# Side-chain preferences of a minibinder against a dirigent protein

A phenylalanine on one strand of the target, a dirigent protein from Asteroideae, was the most distinctive residue of the binding site, lying where two helices of an 88-residue minibinder could both reach it. All structures and effects on binding described here came from computation, and none was measured experimentally.

Target sequence: MAQFIQKHKNTILSILIVSLILQVQCHQFSRKLSPKSHAFKKQKLTHLHFYFQDIAGGDHPTALRVAEAPTTNTSKTGFGATIIIDDPLTEGPNRTSKIIGRAQGMYASADLNVFGLMMAVNFVFLEGKYNGSTVSILGRNGITMPLREMPIVGGTGIFRFARGYVQANTASFNALGDASVEYNVYVLHY

Starting binder sequence: SILVRMAKETIEMIKRLGRGEISKEEVEKALVDLFDTLKAADIPSMTAEQKMILIYMVNLTAPFNQRGNVKQAQKQLEDFLKELQRLL

Modelled complex:
Amino acid sequence: MAQFIQKHKNTILSILIVSLILQVQCHQFSRKLSPKSHAFKKQKLTHLHFYFQDIAGGDHPTALRVAEAPTTNTSKTGFGATIIIDDPLTEGPNRTSKIIGRAQGMYASADLNVFGLMMAVNFVFLEGKYNGSTVSILGRNGITMPLREMPIVGGTGIFRFARGYVQANTASFNALGDASVEYNVYVLHY
Amino acid sequence: SILVRMAKETIEMIKRLGRGEISKEEVEKALVDLFDTLKAADIPSMTAEQKMILIYMVNLTAPFNQRGNVKQAQKQLEDFLKELQRLL
Repeated sequence: MAQFIQKHKNTILSILIVSLILQVQCHQFSRKLSPKSHAFKKQKLTHLHFYFQDIAGGDHPTALRVAEAPTTNTSKTGFGATIIIDDPLTEGPNRTSKIIGRAQGMYASADLNVFGLMMAVNFVFLEGKYNGSTVSILGRNGITMPLREMPIVGGTGIFRFARGYVQANTASFNALGDASVEYNVYVLHY
Repeated sequence: SILVRMAKETIEMIKRLGRGEISKEEVEKALVDLFDTLKAADIPSMTAEQKMILIYMVNLTAPFNQRGNVKQAQKQLEDFLKELQRLL
């Protein structure tokens, strides 16, 4: 045994070193990467334009109230009302216009005194080169104002590492709770 | 003003709904007419934001009416009327 170990010392040591290297590589929680290896090439600024169709009324709503506070129904702003959405994104202001994506997520009435929403929404694209990519919004929407701005907090696919902002302008709404909201999206990505 | 008259008439219709004299669909039509009239109105005493607050106050009445919550529908529209009169 001792003579075998002495005779093959360099081979045994090499096996142990390679095994340790492989074990470290297989079980590492993290490793450093170069930004160049993740293709942080030339940045792009992309403008997207579409209509966000929030369909709260009728027999086939795409926006549903899923939670509220005991006081929501006596609040002058509906404070605490929480809505889940799967709303079509359309090319034109009419809800029958071509669907290019979906807005999926939630909004809540989050202002005690005025009609202000907290928005947590993913724009999911279904058309062209952006098919399967997403842009994520997290912001305040003061819906009594004509133009509202919310930040882009990220994206996926083509929009990986996205930042930027959106501007929302209500094109139409009715007494049943349906709204068509014009979005101009300014997304900075690679 | 026509908006004050329409609001008072709609409140009375909500009371009639509570007595079983009319349908919630009749109240819904009155709410839509009030909403559309308010949206189209040029009210020099109001800012655009104040007008939108009033529009959303009318819009909050519709869920109470649809759920048959007559008391809250009435209260919501009475609160609208008070705010409308304050801003006129």

In the starting model this phenylalanine, F173, met F35 and K39 from the binder's second helix and M52 and I55 from its third. The third helix also covered the target loops bearing F115 and T144 and extended toward target R65 and N73. Each variant carried a single change and was compared with the baseline, the best design at that point.

## The far end of the third helix

The A62V change in the binder's third helix was predicted to boost binding greatly. Alanine had only grazed target A175, whereas valine lightly touched both A175 and L176, and binder K39 gained contact with target F173. A larger nonpolar side chain plausibly suited this hydrophobic loop, although such light contacts did not fully explain the size of the gain. The variant became the baseline.

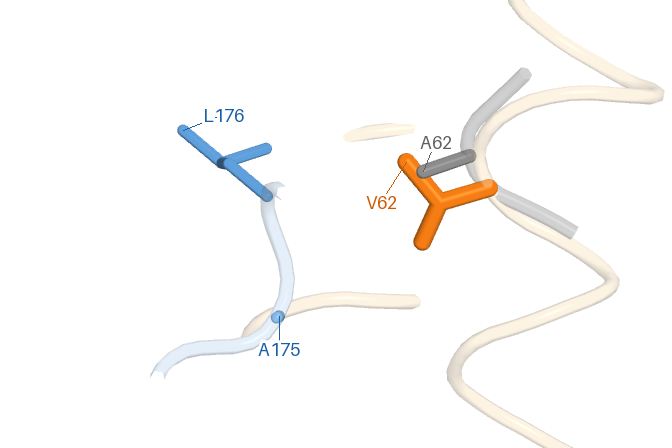
A62V beside target A175 and L176, with the old side chain in gray, the new one in orange and target residues in blue. Throughout, dashed lines are the polar contacts of just the one model drawn; only those that persist from model to model count as bonds in the text.

R67F, farther along the same helix, diminished predicted binding and was not kept. Arginine had formed a hydrogen bond to target N73 while lying near the like charge of target R65. Phenylalanine removed that repulsion but found no stable contact, suggesting that a bulky aromatic ring was ill suited to this polar edge of the site.

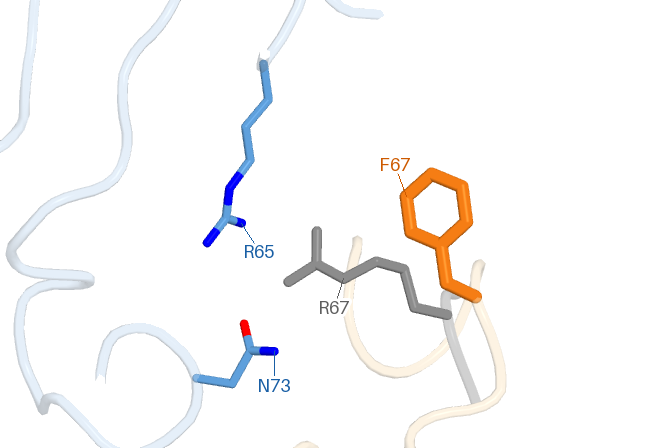
R67F with target residues R65 and N73.

## Third-helix positions outside the contact surface

Q50E left predicted binding essentially unchanged, and the baseline kept its glutamine. Neither side chain made lasting contact with the target, which probably explained why a negative charge was tolerated at this early position in the helix.

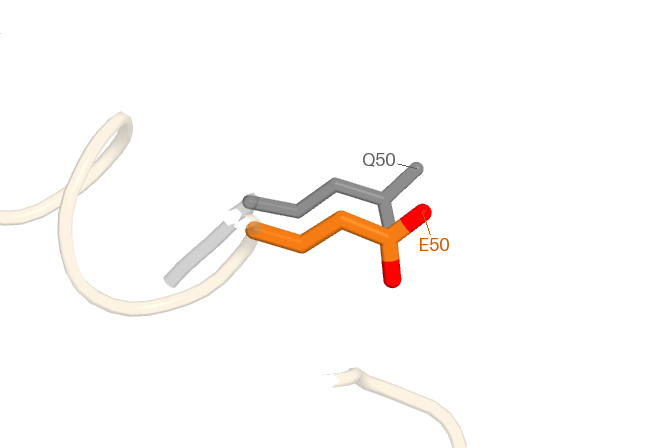
Q50E, with no target residue near enough to be drawn.

The N65L variant was computed to diminish binding and was set aside. Neither asparagine nor leucine engaged the target consistently, so the contacts did not account for the loss. An effect on the binder's own conformation near the end of the helix was one possibility.

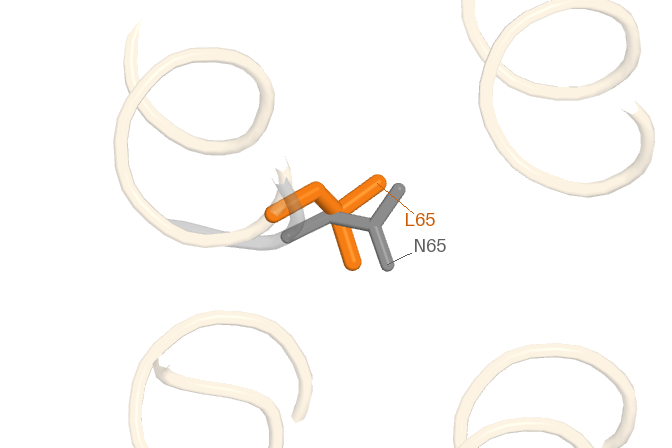
N65L, at a position too distant for any target residue to appear.

## The surface around target T144, F173 and L176

I53N, in the third helix, boosted predicted binding and joined A62V in the baseline. Isoleucine had rested against target T144, while asparagine only brushed T144 and F115. Elsewhere, binder L60 gained contact with target F115, and binder E49 lost a hydrogen bond to target T144. Replacing a branched hydrophobic side chain with a compact polar one may have let the helix settle better against F115.

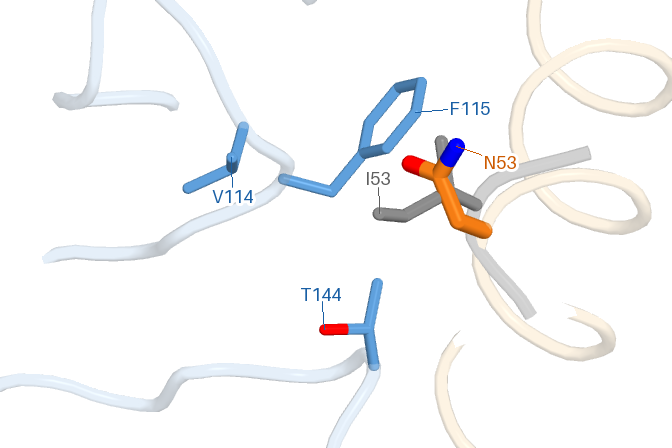
I53N among target V114, F115 and T144.

Reversing a charge in the second helix, K39D, made little difference to modelled binding and was not adopted. Lysine had lain against target F173 and hydrogen-bonded to its backbone, but the shorter aspartate scarcely reached it. Binder M52 also lost contact with F173, while binder Y56 and N59 gained it, a redistribution that may have offset the losses.

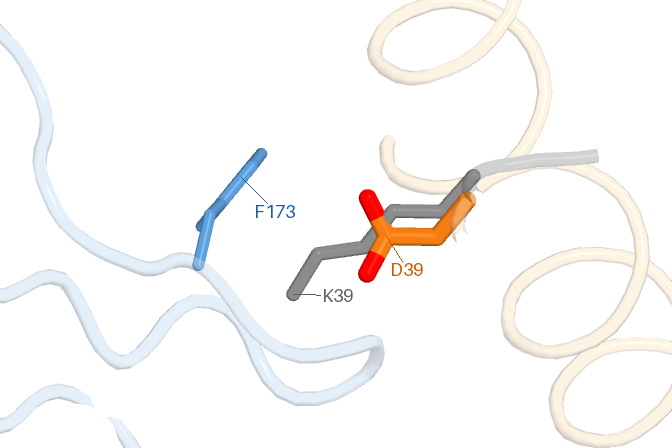
K39D next to target F173.

With E28K, another charge reversal in the second helix, predicted binding again held steady, and the baseline was retained. Glutamate had made glancing contact with target L176, whereas lysine had no regular partner. A hydrogen bond from binder N59 to the backbone of target A175 also disappeared, apparently at little net cost.

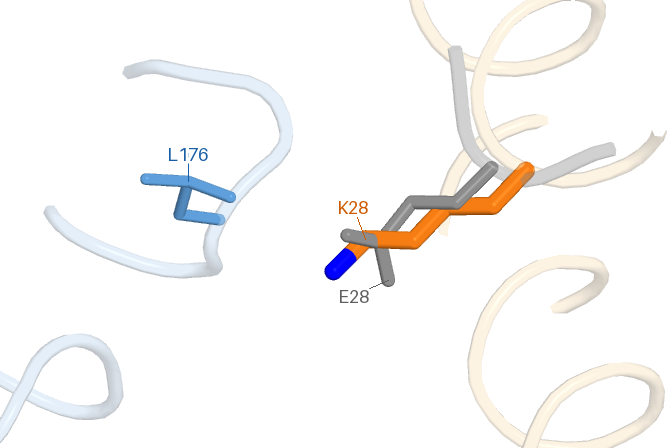
E28K near target L176.

## The middle of the third helix, facing target F115 and F173

Y56K was predicted to diminish binding, so tyrosine stayed. Its ring had spanned target F115, I143 and T144, while lysine lay against F115 and F173. Farther away, binder N69 and Q76 lost their hydrogen bonds to the backbones of target N73 and K76, respectively. A flexible, charged chain was probably a poor substitute for a broad ring on this largely nonpolar surface.

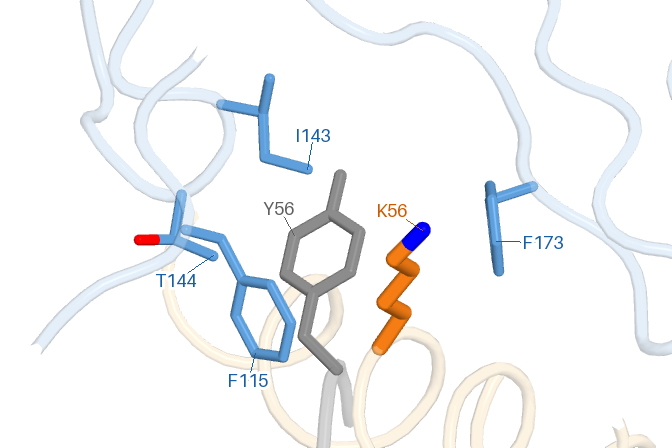
Y56K with target F115, I143, T144 and F173.

One helical turn along, L60K also diminished computed binding and was dropped. Leucine had nestled against target T77, G78 and F115, and lysine exchanged those contacts for hydrogen bonds to the backbones of target N73 and S75. Binder E49 and N53 gained contacts with target T144 and F115, respectively, but binder N69, Q72 and Q76 lost theirs with target N73, T74 and K76. The new polar bonds seemingly could not make up for the lost nonpolar fit and the disturbance nearby.

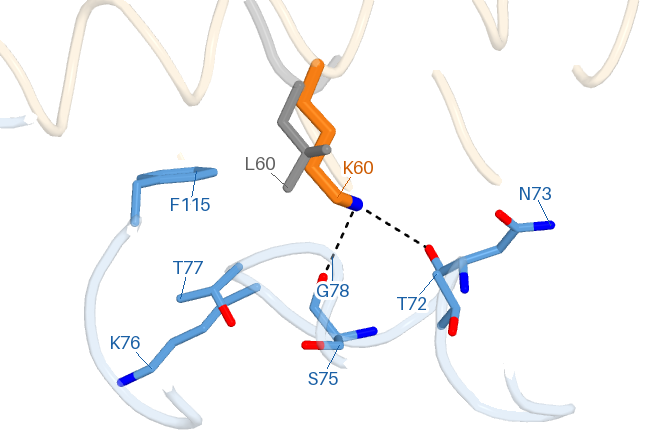
L60K with target residues including N73, S75, T77, G78 and F115.

The conservative change I55L boosted modelled binding and was carried forward. Isoleucine had touched target F173, yet leucine made no persistent contact with the target. Instead, binder Y56 and N59 came to rest against F173 and binder N53 against target F115, while binder K39 no longer lay against F173. The benefit therefore appeared indirect, perhaps because the different branching of leucine allowed its neighbours to fit more closely.

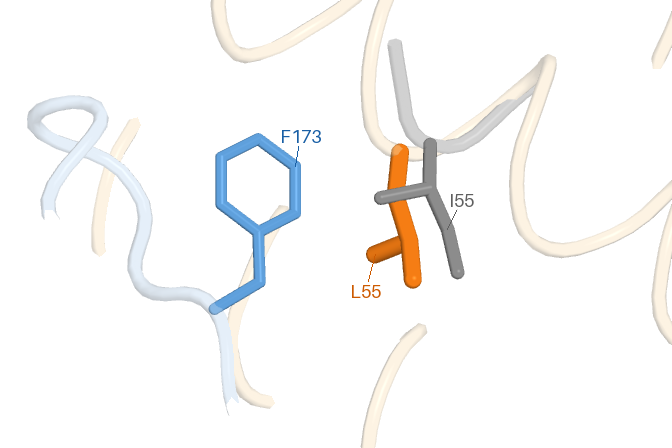
I55L alongside target F173.

Y56K, applied to this updated baseline, again diminished predicted binding and was discarded. Tyrosine had contacted target F115, I143, T144 and F173, of which lysine retained only F115 and I143. Binder K39 and L55 gained contact with F173, and binder N59 traded its own for a hydrogen bond to the backbone of target N174. As before, binder N69 and Q76 lost their bonds to the target backbone, suggesting that the ring helped to seat the binder well beyond its immediate surroundings.

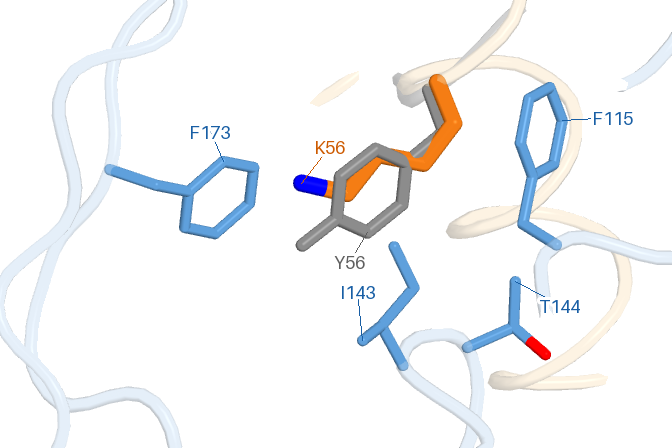
Y56K in the design carrying L55, with target F115, I143, T144 and F173.

## The polar edge around target R65 and E68

P63T, in the third helix, was predicted to boost binding and entered the baseline. Proline had made no stable contact, and threonine only just reached target R65. In addition, binder N53 gained contact with target T144 and binder L60 with target K76. Because proline lacks the amide hydrogen used in helical hydrogen bonding, its replacement may have relaxed the helix and improved the fit along its length.

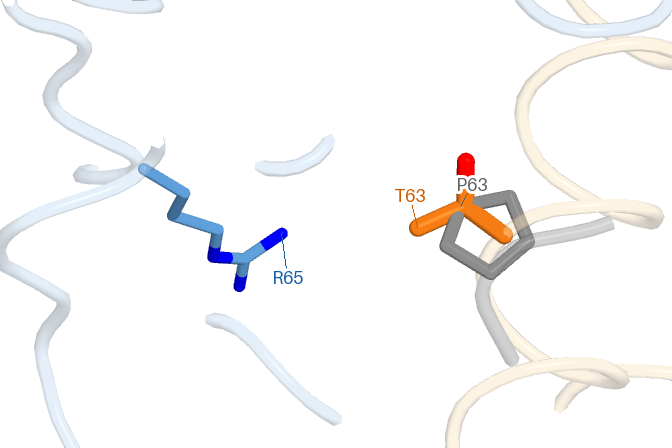
P63T near target R65.

R67A had no appreciable effect on computed binding, and arginine was retained. In this baseline the arginine formed a salt bridge with target E68 while remaining close to the positive charge of target R65. Alanine engaged neither, so the lost attraction and the relieved repulsion may have roughly cancelled.

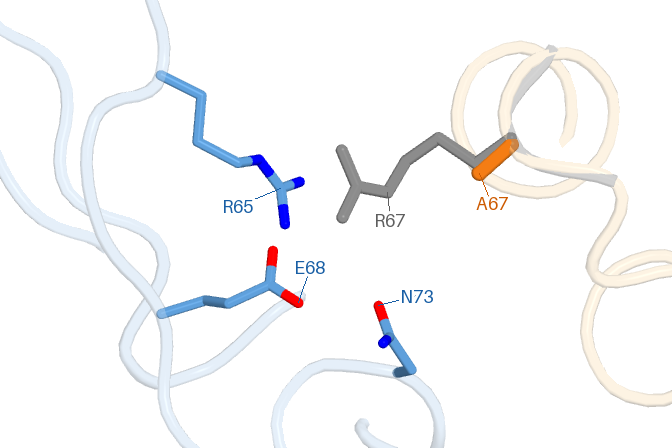
R67A with target R65, E68 and N73.

The R67N variant was likewise predicted to be neutral and was not taken forward. Asparagine gave up the salt bridge to target E68 and merely skimmed target R65. Together with the alanine result, this suggested that the earlier cost of phenylalanine arose from the ring more than from the loss of arginine, although that comparison had used a different baseline.

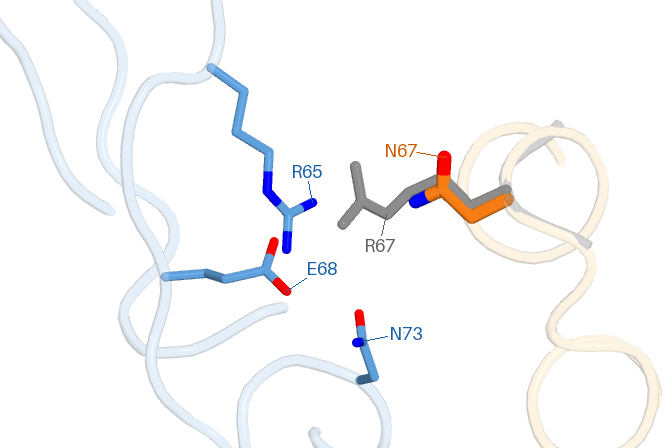
R67N beside target R65, E68 and N73.

## Contacts flanking target F173

Y56W neither boosted nor diminished predicted binding to any clear degree, and tyrosine remained. Tryptophan covered target F115, I143 and F173, as tyrosine did in this baseline, while binder L55 replaced binder N59 against F173. Set against the lysine variants, the result implied that an aromatic face mattered here more than the tyrosine hydroxyl or the exact ring size.

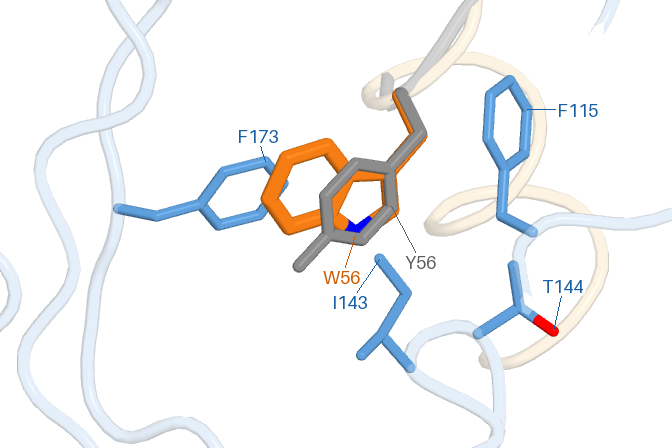
Y56W among target F115, I143, T144 and F173.

K39D, repeated on the current baseline, once more left modelled binding about level and was not kept. The hydrogen bond from lysine to the backbone of target F173 gave way to a faint contact, and binder L55 moved against F173. In both backgrounds, that hydrogen bond appeared dispensable.

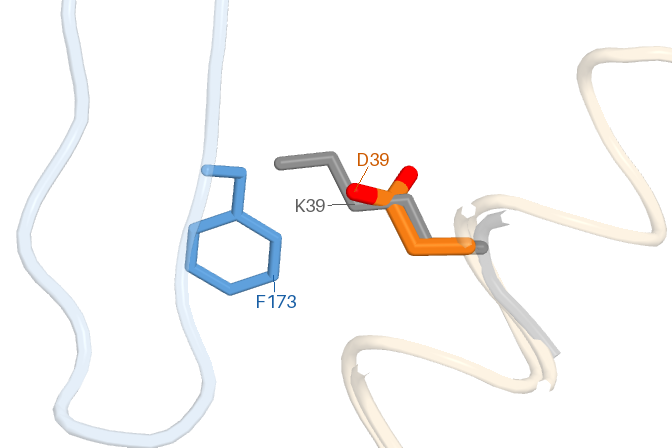
K39D in the design carrying L55 and T63, with target F173.

## The interface as a whole

The best design combined A62V, I53N, I55L and P63T. Together these changes were predicted to boost binding greatly over the starting design, and the interface was modelled with confidence.

Final binder sequence: SILVRMAKETIEMIKRLGRGEISKEEVEKALVDLFDTLKAADIPSMTAEQKMNLLYMVNLTVTFNQRGNVKQAQKQLEDFLKELQRLL

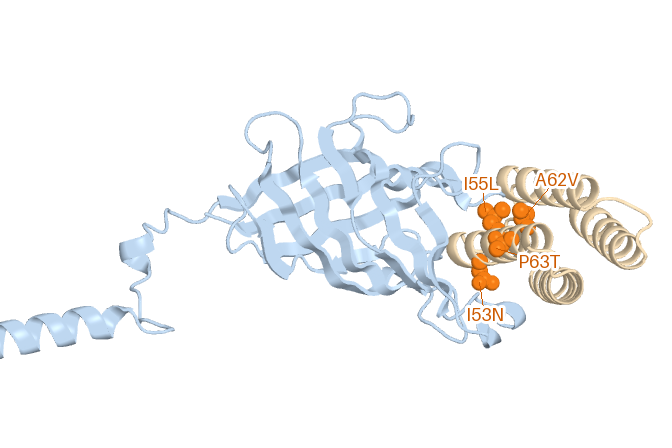
The whole final complex, with the target in pale blue, the binder in pale orange and the side chains that differ from the start as orange spheres.

The predictions favored a binder that laid nonpolar side chains across target F115, F173 and the adjacent loops. The clearest preferences were for an aromatic residue at binder position 56, either tyrosine or tryptophan, and for leucine over lysine at position 60, against target K76, T77, G78 and F115. Binder V32, F35, E49, M52, M57, F64 and Q72 extended the contact surface, and binder N59, N69 and Q76 bonded to the target backbone, but none of these was varied.

Around that core, the models preferred valine at binder position 62, asparagine at 53, leucine at 55 and threonine in place of proline at 63. Each made little or no direct contact when introduced, and each coincided with new contacts by other residues. Binder positions 28, 39 and 50 tolerated the charge changes tried, and position 67 accepted arginine, alanine or asparagine. The predictions argued against lysine at 56 or 60, leucine at 65 and phenylalanine at 67.